# Tuning a nanobody against a Photorhabdus deacetylase

The target is 2'-N-acetylparomamine deacetylase from Photorhabdus.

Target sequence: MHLFLSPHLDDAALSAGGLIHKLVSENQQVVVLTFFTEYDENLTSHYLRSESNDNMNSFIKLYSKRANEDIAFCNKLSAIPIHGKILDCIYRIDQYGEPMYNNSAGIYSGLAHKSDYASDMAQDLIDKILLNYQPDYIYAPLGIGRHVDHIIINNLVHNIKGSHKLKILLYEDFPYVLGEYPIVNPDSLENALLRNNKFDMRAILVDIDLKEKMQNILFYDSQLEPLFGNESNLLISLEKYHRSINEIKVQERFWLIQ

Starting nanobody, numbered sequentially rather than by an antibody scheme: QVQLQESGGGLVQAGGSLRLSCAASGSIWIPDYMGWYRQAPGKEREQVAGINILGKTNYADSVKGRFTISRDNDTVYLQMNSLKPEDTAVYYCAAIFYLGGGGGYKFTYWGQGTQVTVSS

Modelled complex:
């Protein structure tokens, strides 16, 4: 059984949608656990008050659609979706009623706020899931992009206690791995590998079907424009990324922790 | 509602100095980028200077070495030295927010403007 740890509703498909498709086609059981699935409409209204409401309506509609998009993706592939019901970082508030993350520098700092309860909630959630599913393989984000929610999930890897057969792999966070995102402070694969250097890791390459990966990402319709603008740009980004791994074969790269 | 209020404009002799300030209010989100733009009569609005949340700055070529942008959270400042008559314009503050972690959630807010007049 293969367990994918997804920070947000799209990350597993963006980063490992090719492998997920392949595993299901080989009759393997796949579970996609997404941790940060919750939002707060009241905070959204407060952040984005505008006379026209067009931006606000678009933002609210995107969040309300994301859970169903993930369910549709998982259902199409006969994968099992689990939604963690933890607030997204932009909605987390400290004990004084102040937002923990109210700017891009904090979100993409690579450091969780000292008061961030989400780390403990994510740990409790993964512990419960491991008791129920006992996976043979766990896939977690490498943390490319330094997004606080990706870093929280990456940090869980240090505490995973599994059977002697458990394999833990780190996936390359797409589209952060392209090196141009986040806009405020772009990150790179090389820097993310350095931040994970306490692990002894080996690259694992998996042949994938790019058309299938793209179709899987397109289930997350609400994320297409914010991340890529349109389908043509998504394809260009995918081709750029996958050609950087191998000139001939389309592959996904994972980092097996020894 | 996000509101930006400029101050510090006025009339000054060529070679003089002015300091503009702009405070953003009505949002709990700190702007990811703040900047100054200007518009002279009959001309298009042009960028003067900008600064992101990490303190990285940019300037129009016409003001490099004379203007300095700085920032304290929700407040941005423009120190304008060695002013020239061609710097005469309405100066607008802008704040840009990138919400939701993606580049597609860009929201831009503008101030009402403050007049700067440089007499020869």
């Amino acid at each position: 059984m293969h367990l994918f740890l997804s920070p947000h509703l799209d990350d597993a498909a963006l980063s490992a949608g090719g492998l997920i498709h392949k595993l299901v086609s080989e009759n393997q059981q796949v579970v996609v656990l997404t941790f940060f699935t919750e939002y707060d409409e009241n905070l959204t209204s407060h952040y984005l008050r505008s006379e026209s409401n067009d931006n606000m309506n678009s933002f609210i509609k995107l969040y309300s659609k994301r859970a169903n998009e993930d369910i549709a993706f998982c259902n199409k592939l006969s994968a099992i979706p689990i939604h963690g019901k933890i607030l997204d970082c932009i909605y987390r508030i400290d004990q004084y009623g102040e937002p923990m993350y109210n700017n891009s520098a904090g979100i993409y700092s690579g450091l969780a706020h000292k008061s961030d309860y989400a780390s403990d909630m994510a740990q409790d959630l993964i512990d419960k899931i491991l008791l129920n599913y006992q996976p043979d393989y766990i896939y977690a984000p490498l943390g490319i992009g330094r997004h606080v929610d990706h870093i929280i999930i990456n940090n869980l890897v240090h505490n995973i206690k599994g059977s002697h057969k458990l394999k833990i792999l780190l996936y390359e966070d797409f589209p952060y791995v392209l090196g141009e995102y986040p806009i405020v402070n772009p990150d790179s694969l090389e820097n993310a590998l350095l931040r994970n250097n306490k692990f002894d890791m080996r690259a694992i390459l998996v042949d994938i079907d790019l058309k299938e990966k793209m179709q899987n990402i397109l289930f997350y319709d609400s994320q297409l424009e914010p991340l890529f603008g349109n389908e043509s740009n998504l394809l260009i980004s995918l081709e750029k990324y996958h050609r950087s791994i191998n000139e001939i074969k389309v592959q996904e790269r994972f980092w097996l922790i020894q | 509602q996000v509101q930006l209020q400029e101050s510090g404009g006025g009339l000054v002799q060529a070679g003089g100095s002015l300091r503009l300030s702009c405070a953003a209010s009505g949002s709990i989100w700190i702007p990811d980028y703040m900047g100054w733009y200007r518009q002279a009569p009959g001309k298009e609005r042009e960028q003067v200077a900008g600064i992101n949340i990490l303190g990285k700055t940019n300037y129009a070529d016409s003001v490099k070495g004379r203007f300095t942008i700085s920032r304290d959270n929700d407040t941005v400042y423009l120190q304008m030295n060695s002013l020239k008559p061609e710097d005469t314009a309405v100066y607008y503050c802008a704040a840009i927010f990138y919400l939701g972690g993606g580049g597609g959630y860009k929201f831009t807010y503008w101030g009402q403007g403050t007049q700067v007049t440089v007499s020869s």

All structures and binding effects described here are computed, not measured.

## 1. What does p.Tyr98Asn do in CDR3?

Prediction: The substitution is expected to be neutral.

The binder's Tyr98 rests against target Ile183 and hydrogen-bonds through its backbone to target Ser104. The smaller, polar asparagine gives up Ile183 but still bonds to Ser104, suggesting that the ring's packing is dispensable here. The starting sequence remains the working design.

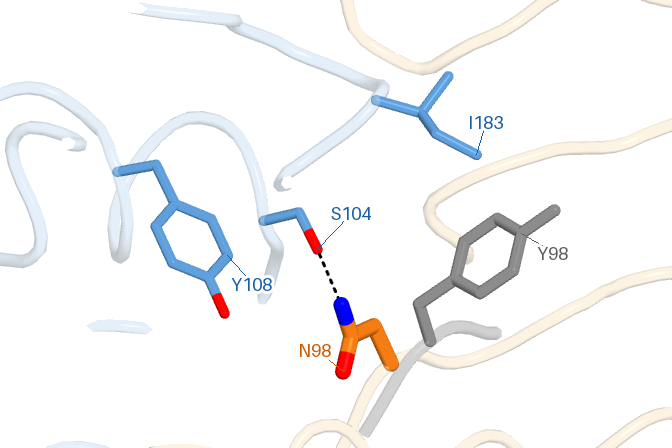
Binder substitution p.Tyr98Asn, with the old side chain gray, the new one orange, and target Ser104, Tyr108 and Ile183 blue. Here and below, any dashes link polar atoms that lie close in one sampled model; the discussion ignores those that don't recur across predictions.

## 2. How does p.Gly101Val + p.Gly102Met fare?

Prediction: Modelled affinity stays about the same.

These CDR3 glycines both make backbone hydrogen bonds to target Tyr181, which the mutant loses. In exchange, both new side chains touch target Tyr176 and Leu227, and methionine also reaches Pro175 and Tyr181. Hydrophobic packing may simply offset the lost bonds. Neither substitution is kept.

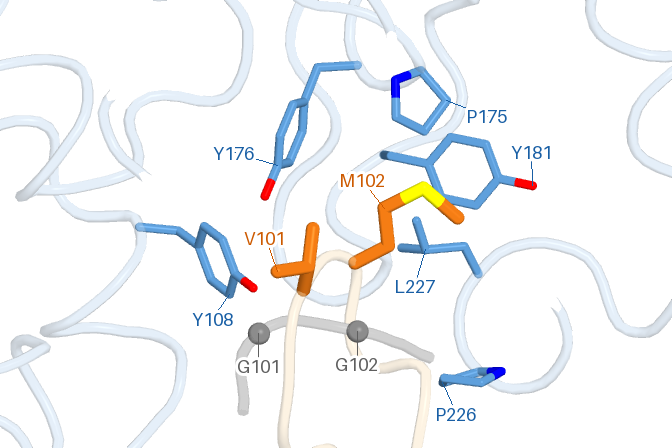
Binder substitutions p.Gly101Val + p.Gly102Met beside target Pro175, Tyr176, Tyr181 and Leu227.

## 3. What happens with p.Ile30Val + p.Gly101Tyr?

Prediction: The pair is predicted to be neutral.

In CDR1, Val30 retains the backbone bond to target Asn102 but loses isoleucine's packing there. In CDR3, Tyr101 reaches target Asp11 and His150 and hydrogen-bonds to both, while glycine's backbone bonds to target Tyr108 and Tyr181 disappear. Gains and losses plausibly cancel, and the working design stands.

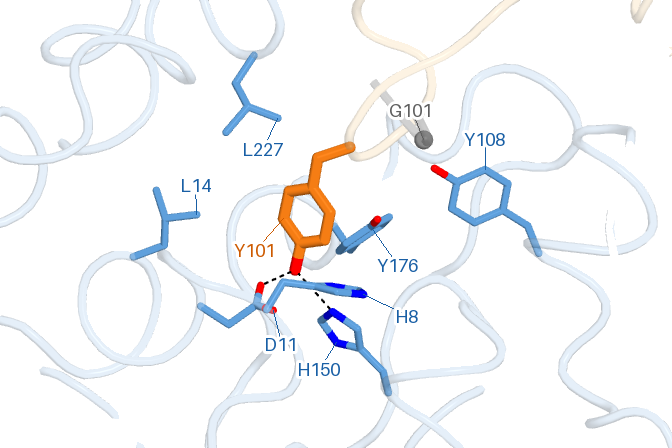
Binder substitution p.Gly101Tyr among target Asp11, Leu14, His150 and Tyr176.

## 4. Does p.Gly104Ile + p.Tyr109Phe change anything?

Prediction: Affinity is expected to be essentially unchanged.

Binder Ile104 trades glycine's backbone bond with target Pro226 for side-chain contact with Pro226 and Leu227. Further along CDR3, Tyr109 only grazes target Leu48, whereas phenylalanine lies against Ser50. This looks like another even exchange, and the pair is dropped.

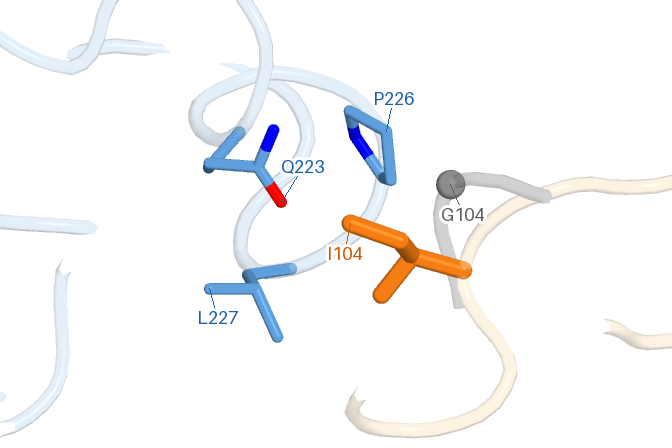
Binder substitution p.Gly104Ile near target Pro226 and Leu227, with the old binder overlaid on the new pose.

## 5. What about p.Gly104Trp?

Prediction: This mutant is a better predicted binder.

Glycine's backbone bond to target Pro226 goes again, but tryptophan spreads across target Leu227, Phe228, Gly229 and Asn233. Its broad ring probably buries enough surface to repay that loss. Binder Gly101 also gains a backbone bond to target Ile183. Trp104 joins the working design.

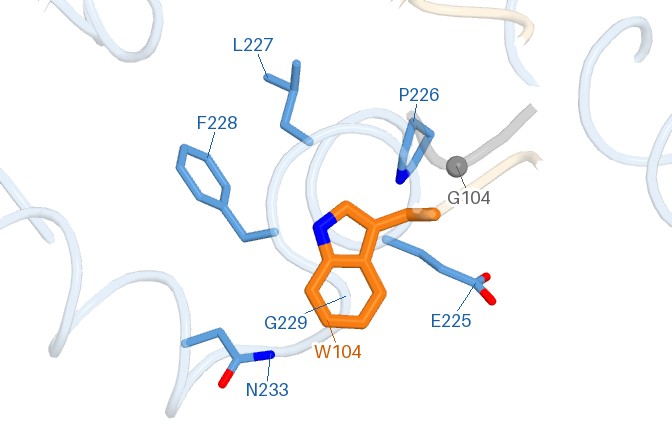
Binder substitution p.Gly104Trp with target Leu227, Phe228, Gly229 and Asn233.

## 6. What is the effect of p.Ile28Lys + p.Tyr105Val + p.Phe107Asn?

Prediction: Together they are expected to enhance affinity.

In CDR1, Lys28 loses isoleucine's contact with target Tyr47, retains Pro99 and adds a salt bridge to Glu98. In CDR3, Val105 leaves target Phe59 but still touches Glu225 and Pro226. Binder Asn107 hydrogen-bonds to the target backbone at Asn55 and Met56, which a phenyl ring cannot do.

The new polar contacts are a plausible cause, though this mutant cannot separate their contributions. All three substitutions are carried forward.

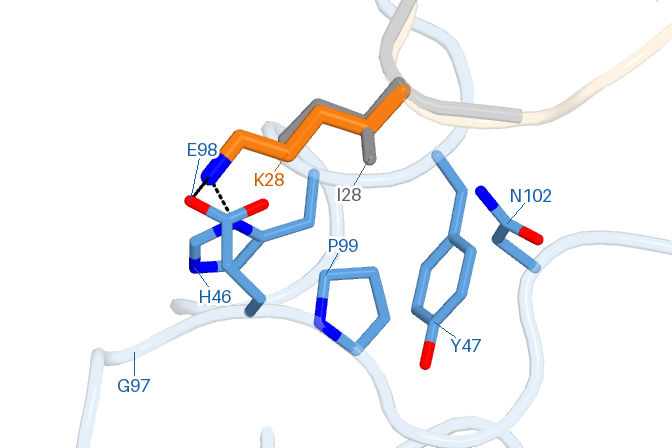
Binder substitution p.Ile28Lys near target Tyr47, Glu98, Pro99 and Asn102.

## 7. How does p.Lys28Pro + p.Phe97Leu + p.Lys106Leu compare?

Prediction: The mutant is predicted to bind far worse.

No reliable bound structure emerges, so only the old contacts offer clues. Proline cannot reproduce the salt bridge from binder Lys28 to target Glu98, and it constrains the backbone. In CDR3, Lys106 has a backbone bond to target Asn55, while Phe97 has no consistent target contact. Any of the three changes could contribute, and none is kept.

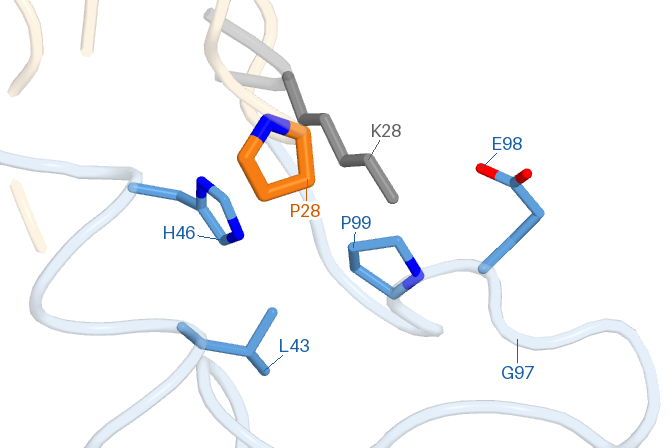
Binder substitution p.Lys28Pro with target His46, Glu98 and Pro99.

## 8. What does p.Trp29Tyr do in CDR1?

Prediction: It is expected to reduce affinity sharply.

Binder Trp29 lies against target Ile90, Asn102, Asn103 and Ile107. Tyrosine keeps the first two, adds Tyr47, Leu48 and Pro99, and bonds to the Ile90 backbone. However, the nanobody shifts, and CDR2 and CDR3 lose contacts with target Asn185, Ile183 and Asn55. Those losses may outweigh the local gains. The working design is unchanged.

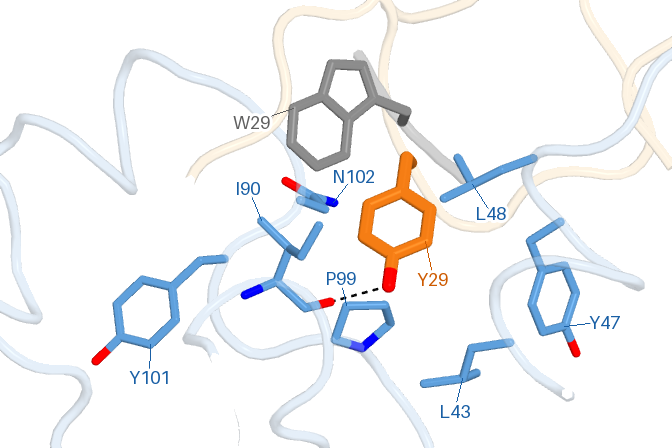
Binder substitution p.Trp29Tyr among target Tyr47, Leu48, Ile90, Pro99 and Asn102.

## 9. What follows from p.Phe97Gly + p.Asn107Leu + p.Tyr109Phe?

Prediction: This CDR3 combination is predicted to be strongly deleterious.

The complex cannot be modelled with confidence, so any explanation is tentative. Leucine lacks the amide that suits binder Asn107 to the target backbone, and phenylalanine lacks the hydroxyl of Tyr109, which bonds to target Asp54. Glycine at position 97 might also loosen the loop. All three are discarded.

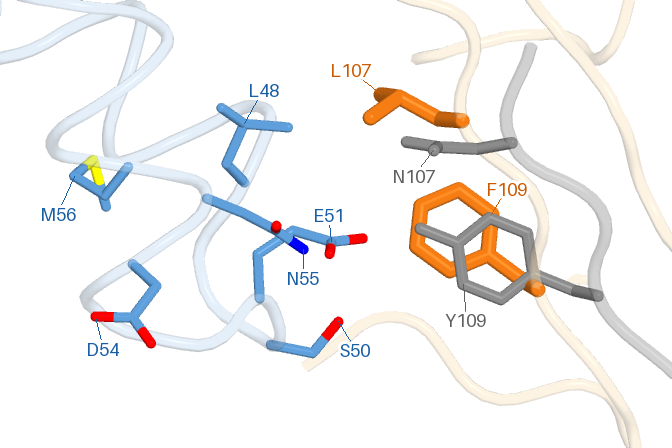
Binder substitutions p.Asn107Leu + p.Tyr109Phe near target Asp54, Asn55 and Met56.

## 10. How does p.Lys28Gly behave?

Prediction: The result is a much poorer predicted binder.

Glycine preserves the backbone bond to target Asn102 but loses the Glu98 salt bridge and Pro99 packing. The binder also moves, breaking CDR3 hydrogen bonds to target Asp54 and Asn55. This single substitution suggests that the lysine side chain helps anchor the nanobody, although glycine's flexibility may matter too. Lys28 stays.

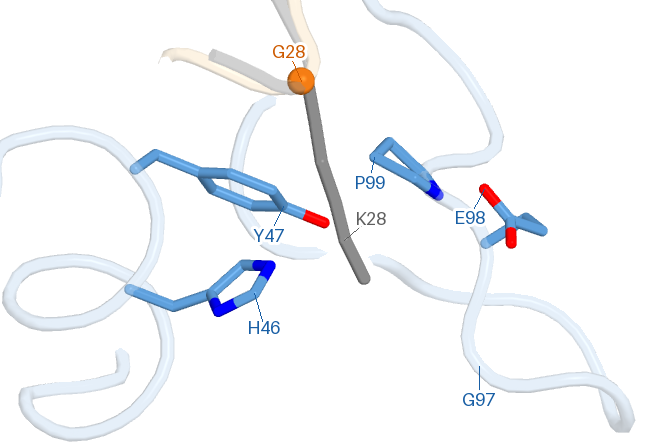
Binder substitution p.Lys28Gly beside target His46, Glu98 and Pro99.

## 11. What happens with p.Trp29Tyr + p.Gly102Phe?

Prediction: The pair is predicted to be beneficial.

Binder Gly102 only brushes the target, whereas phenylalanine settles against Pro175, Tyr176, Tyr181 and Leu227, a hydrophobic patch suited to an aromatic ring. Binder Tyr29 gives up target Asn103 and Ile107, gains Leu43, His46, Tyr47 and Pro99, and bonds to the Ile90 backbone.

Since p.Trp29Tyr alone fares badly, Phe102 probably compensates for it or supports a pose in which it fits. Phe102 is not tested alone, so the two readings cannot be separated. Both substitutions enter the working design.

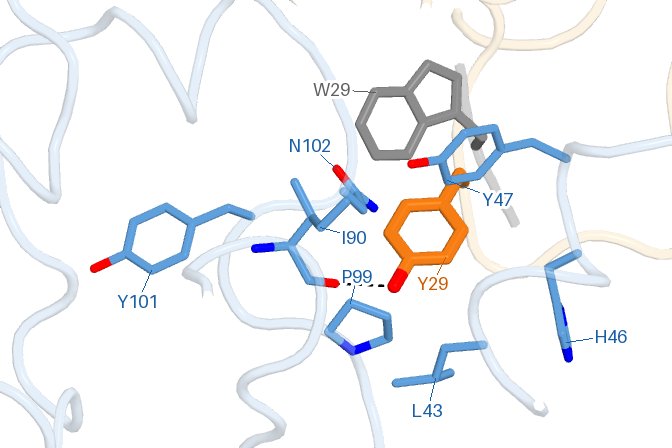
Binder substitution p.Trp29Tyr with target Leu43, His46, Tyr47, Ile90 and Pro99.

## 12. What is the effect of p.Ser27Leu + p.Lys28Asn?

Prediction: This CDR1 mutant is predicted to bind much worse.

Binder Leu27 loses serine's bond to the target His46 backbone and finds no lasting partner. Asn28 hydrogen-bonds to target His46 and Arg49 but, being uncharged, cannot replace the Glu98 salt bridge. Neighbouring binder Tyr29 also loses target Leu43 and Ile90. The new bonds appear to be poor compensation, and neither substitution is retained.

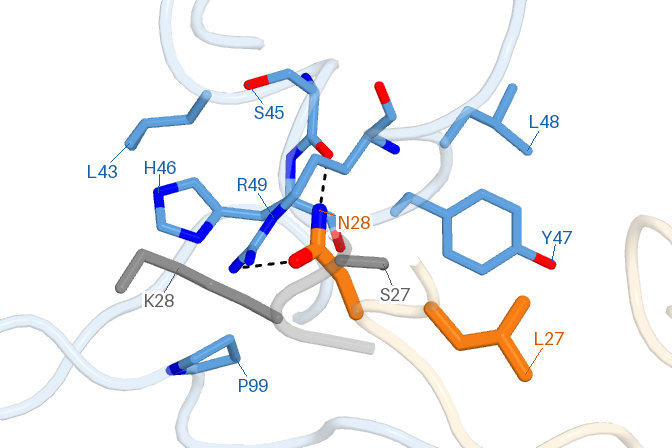
Binder substitutions p.Ser27Leu + p.Lys28Asn near target His46, Arg49 and Pro99.

## 13. How does p.Trp104Ile fare?

Prediction: The substitution is expected to reduce affinity.

Isoleucine still touches target Leu227 and Phe228, but loses Pro226, Gly229, Asn233 and tryptophan's hydrogen bond to the Leu227 backbone. In keeping with mutant 4, hydrophobicity alone seems insufficient at a site that accommodates a wide ring with a hydrogen-bond donor. The working design keeps Trp104.

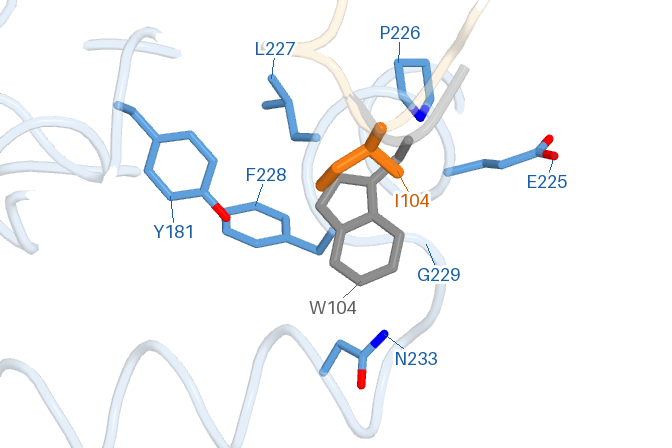
Binder substitution p.Trp104Ile with target Pro226, Leu227, Phe228, Gly229 and Asn233.

## 14. What does p.Lys28Met + p.Gly101Glu do?

Prediction: It gives a far poorer predicted binder.

Binder Met28 has roughly lysine's length without its charge, and holds target Pro99 while losing Glu98 and His46. Binder Glu101 keeps the backbone bond to target Ile183 and bonds to Tyr108 and Tyr176, but brings a charge into largely hydrophobic surroundings. Either change could be costly, and both are rejected.

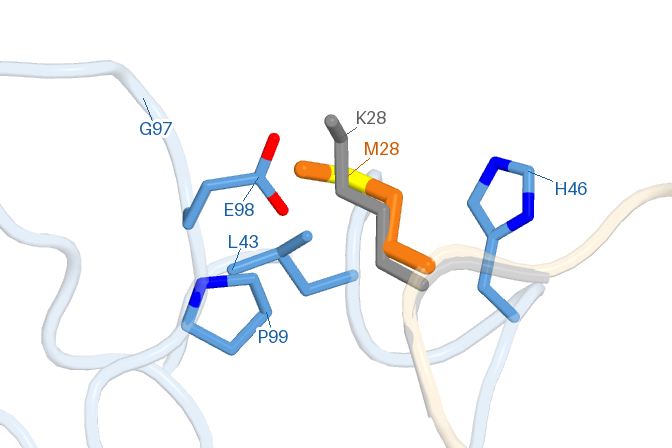
Binder substitution p.Lys28Met beside target His46, Glu98 and Pro99.

## What this target wants from a binder

The best design is mutant 11, which carries p.Ile28Lys + p.Trp29Tyr + p.Gly102Phe + p.Gly104Trp + p.Tyr105Val + p.Phe107Asn. It is predicted to bind far better than the starting nanobody, and its interface is modelled with confidence.

Final sequence: QVQLQESGGGLVQAGGSLRLSCAASGSKYIPDYMGWYRQAPGKEREQVAGINILGKTNYADSVKGRFTISRDNDTVYLQMNSLKPEDTAVYYCAAIFYLGGFGWVKNTYWGQGTQVTVSS

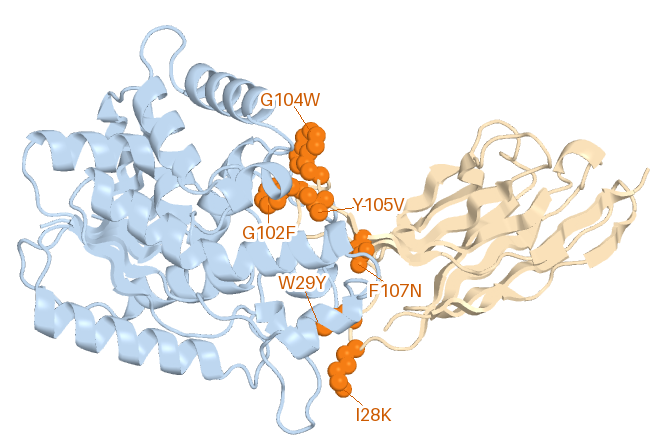
The final complex, with the target pale blue, the binder pale orange and side chains that differ from the start as orange spheres.

In CDR1, the predictions favor a long, positively charged side chain at position 28, within reach of target Glu98. Beside it, Ser27 and Ile30 bond to the target backbone, and Tyr29 sits against target Tyr47 and Ile90. That tyrosine is favored only in the company of Phe102.

In CDR3, they favor aromatic rings on either side of target Leu227: Phe102 toward Tyr176 and Tyr181, and Trp104 toward Phe228 and Asn233. Glycine suffices at binder position 101, where the backbone bonds to target Tyr108 and Ile183. Hydrogen-bonding side chains appear to suit binder positions 107 and 109, which end up bonded to the target backbone at Tyr47 and Arg49, though neither is tested alone.

The predictions argue against replacing Lys28, shrinking Trp104, or stripping the polar groups from positions 107 and 109 along with the ring at 97. Extra contacts are no guarantee of better modelled affinity, especially when they displace backbone hydrogen bonds or shift the other loops.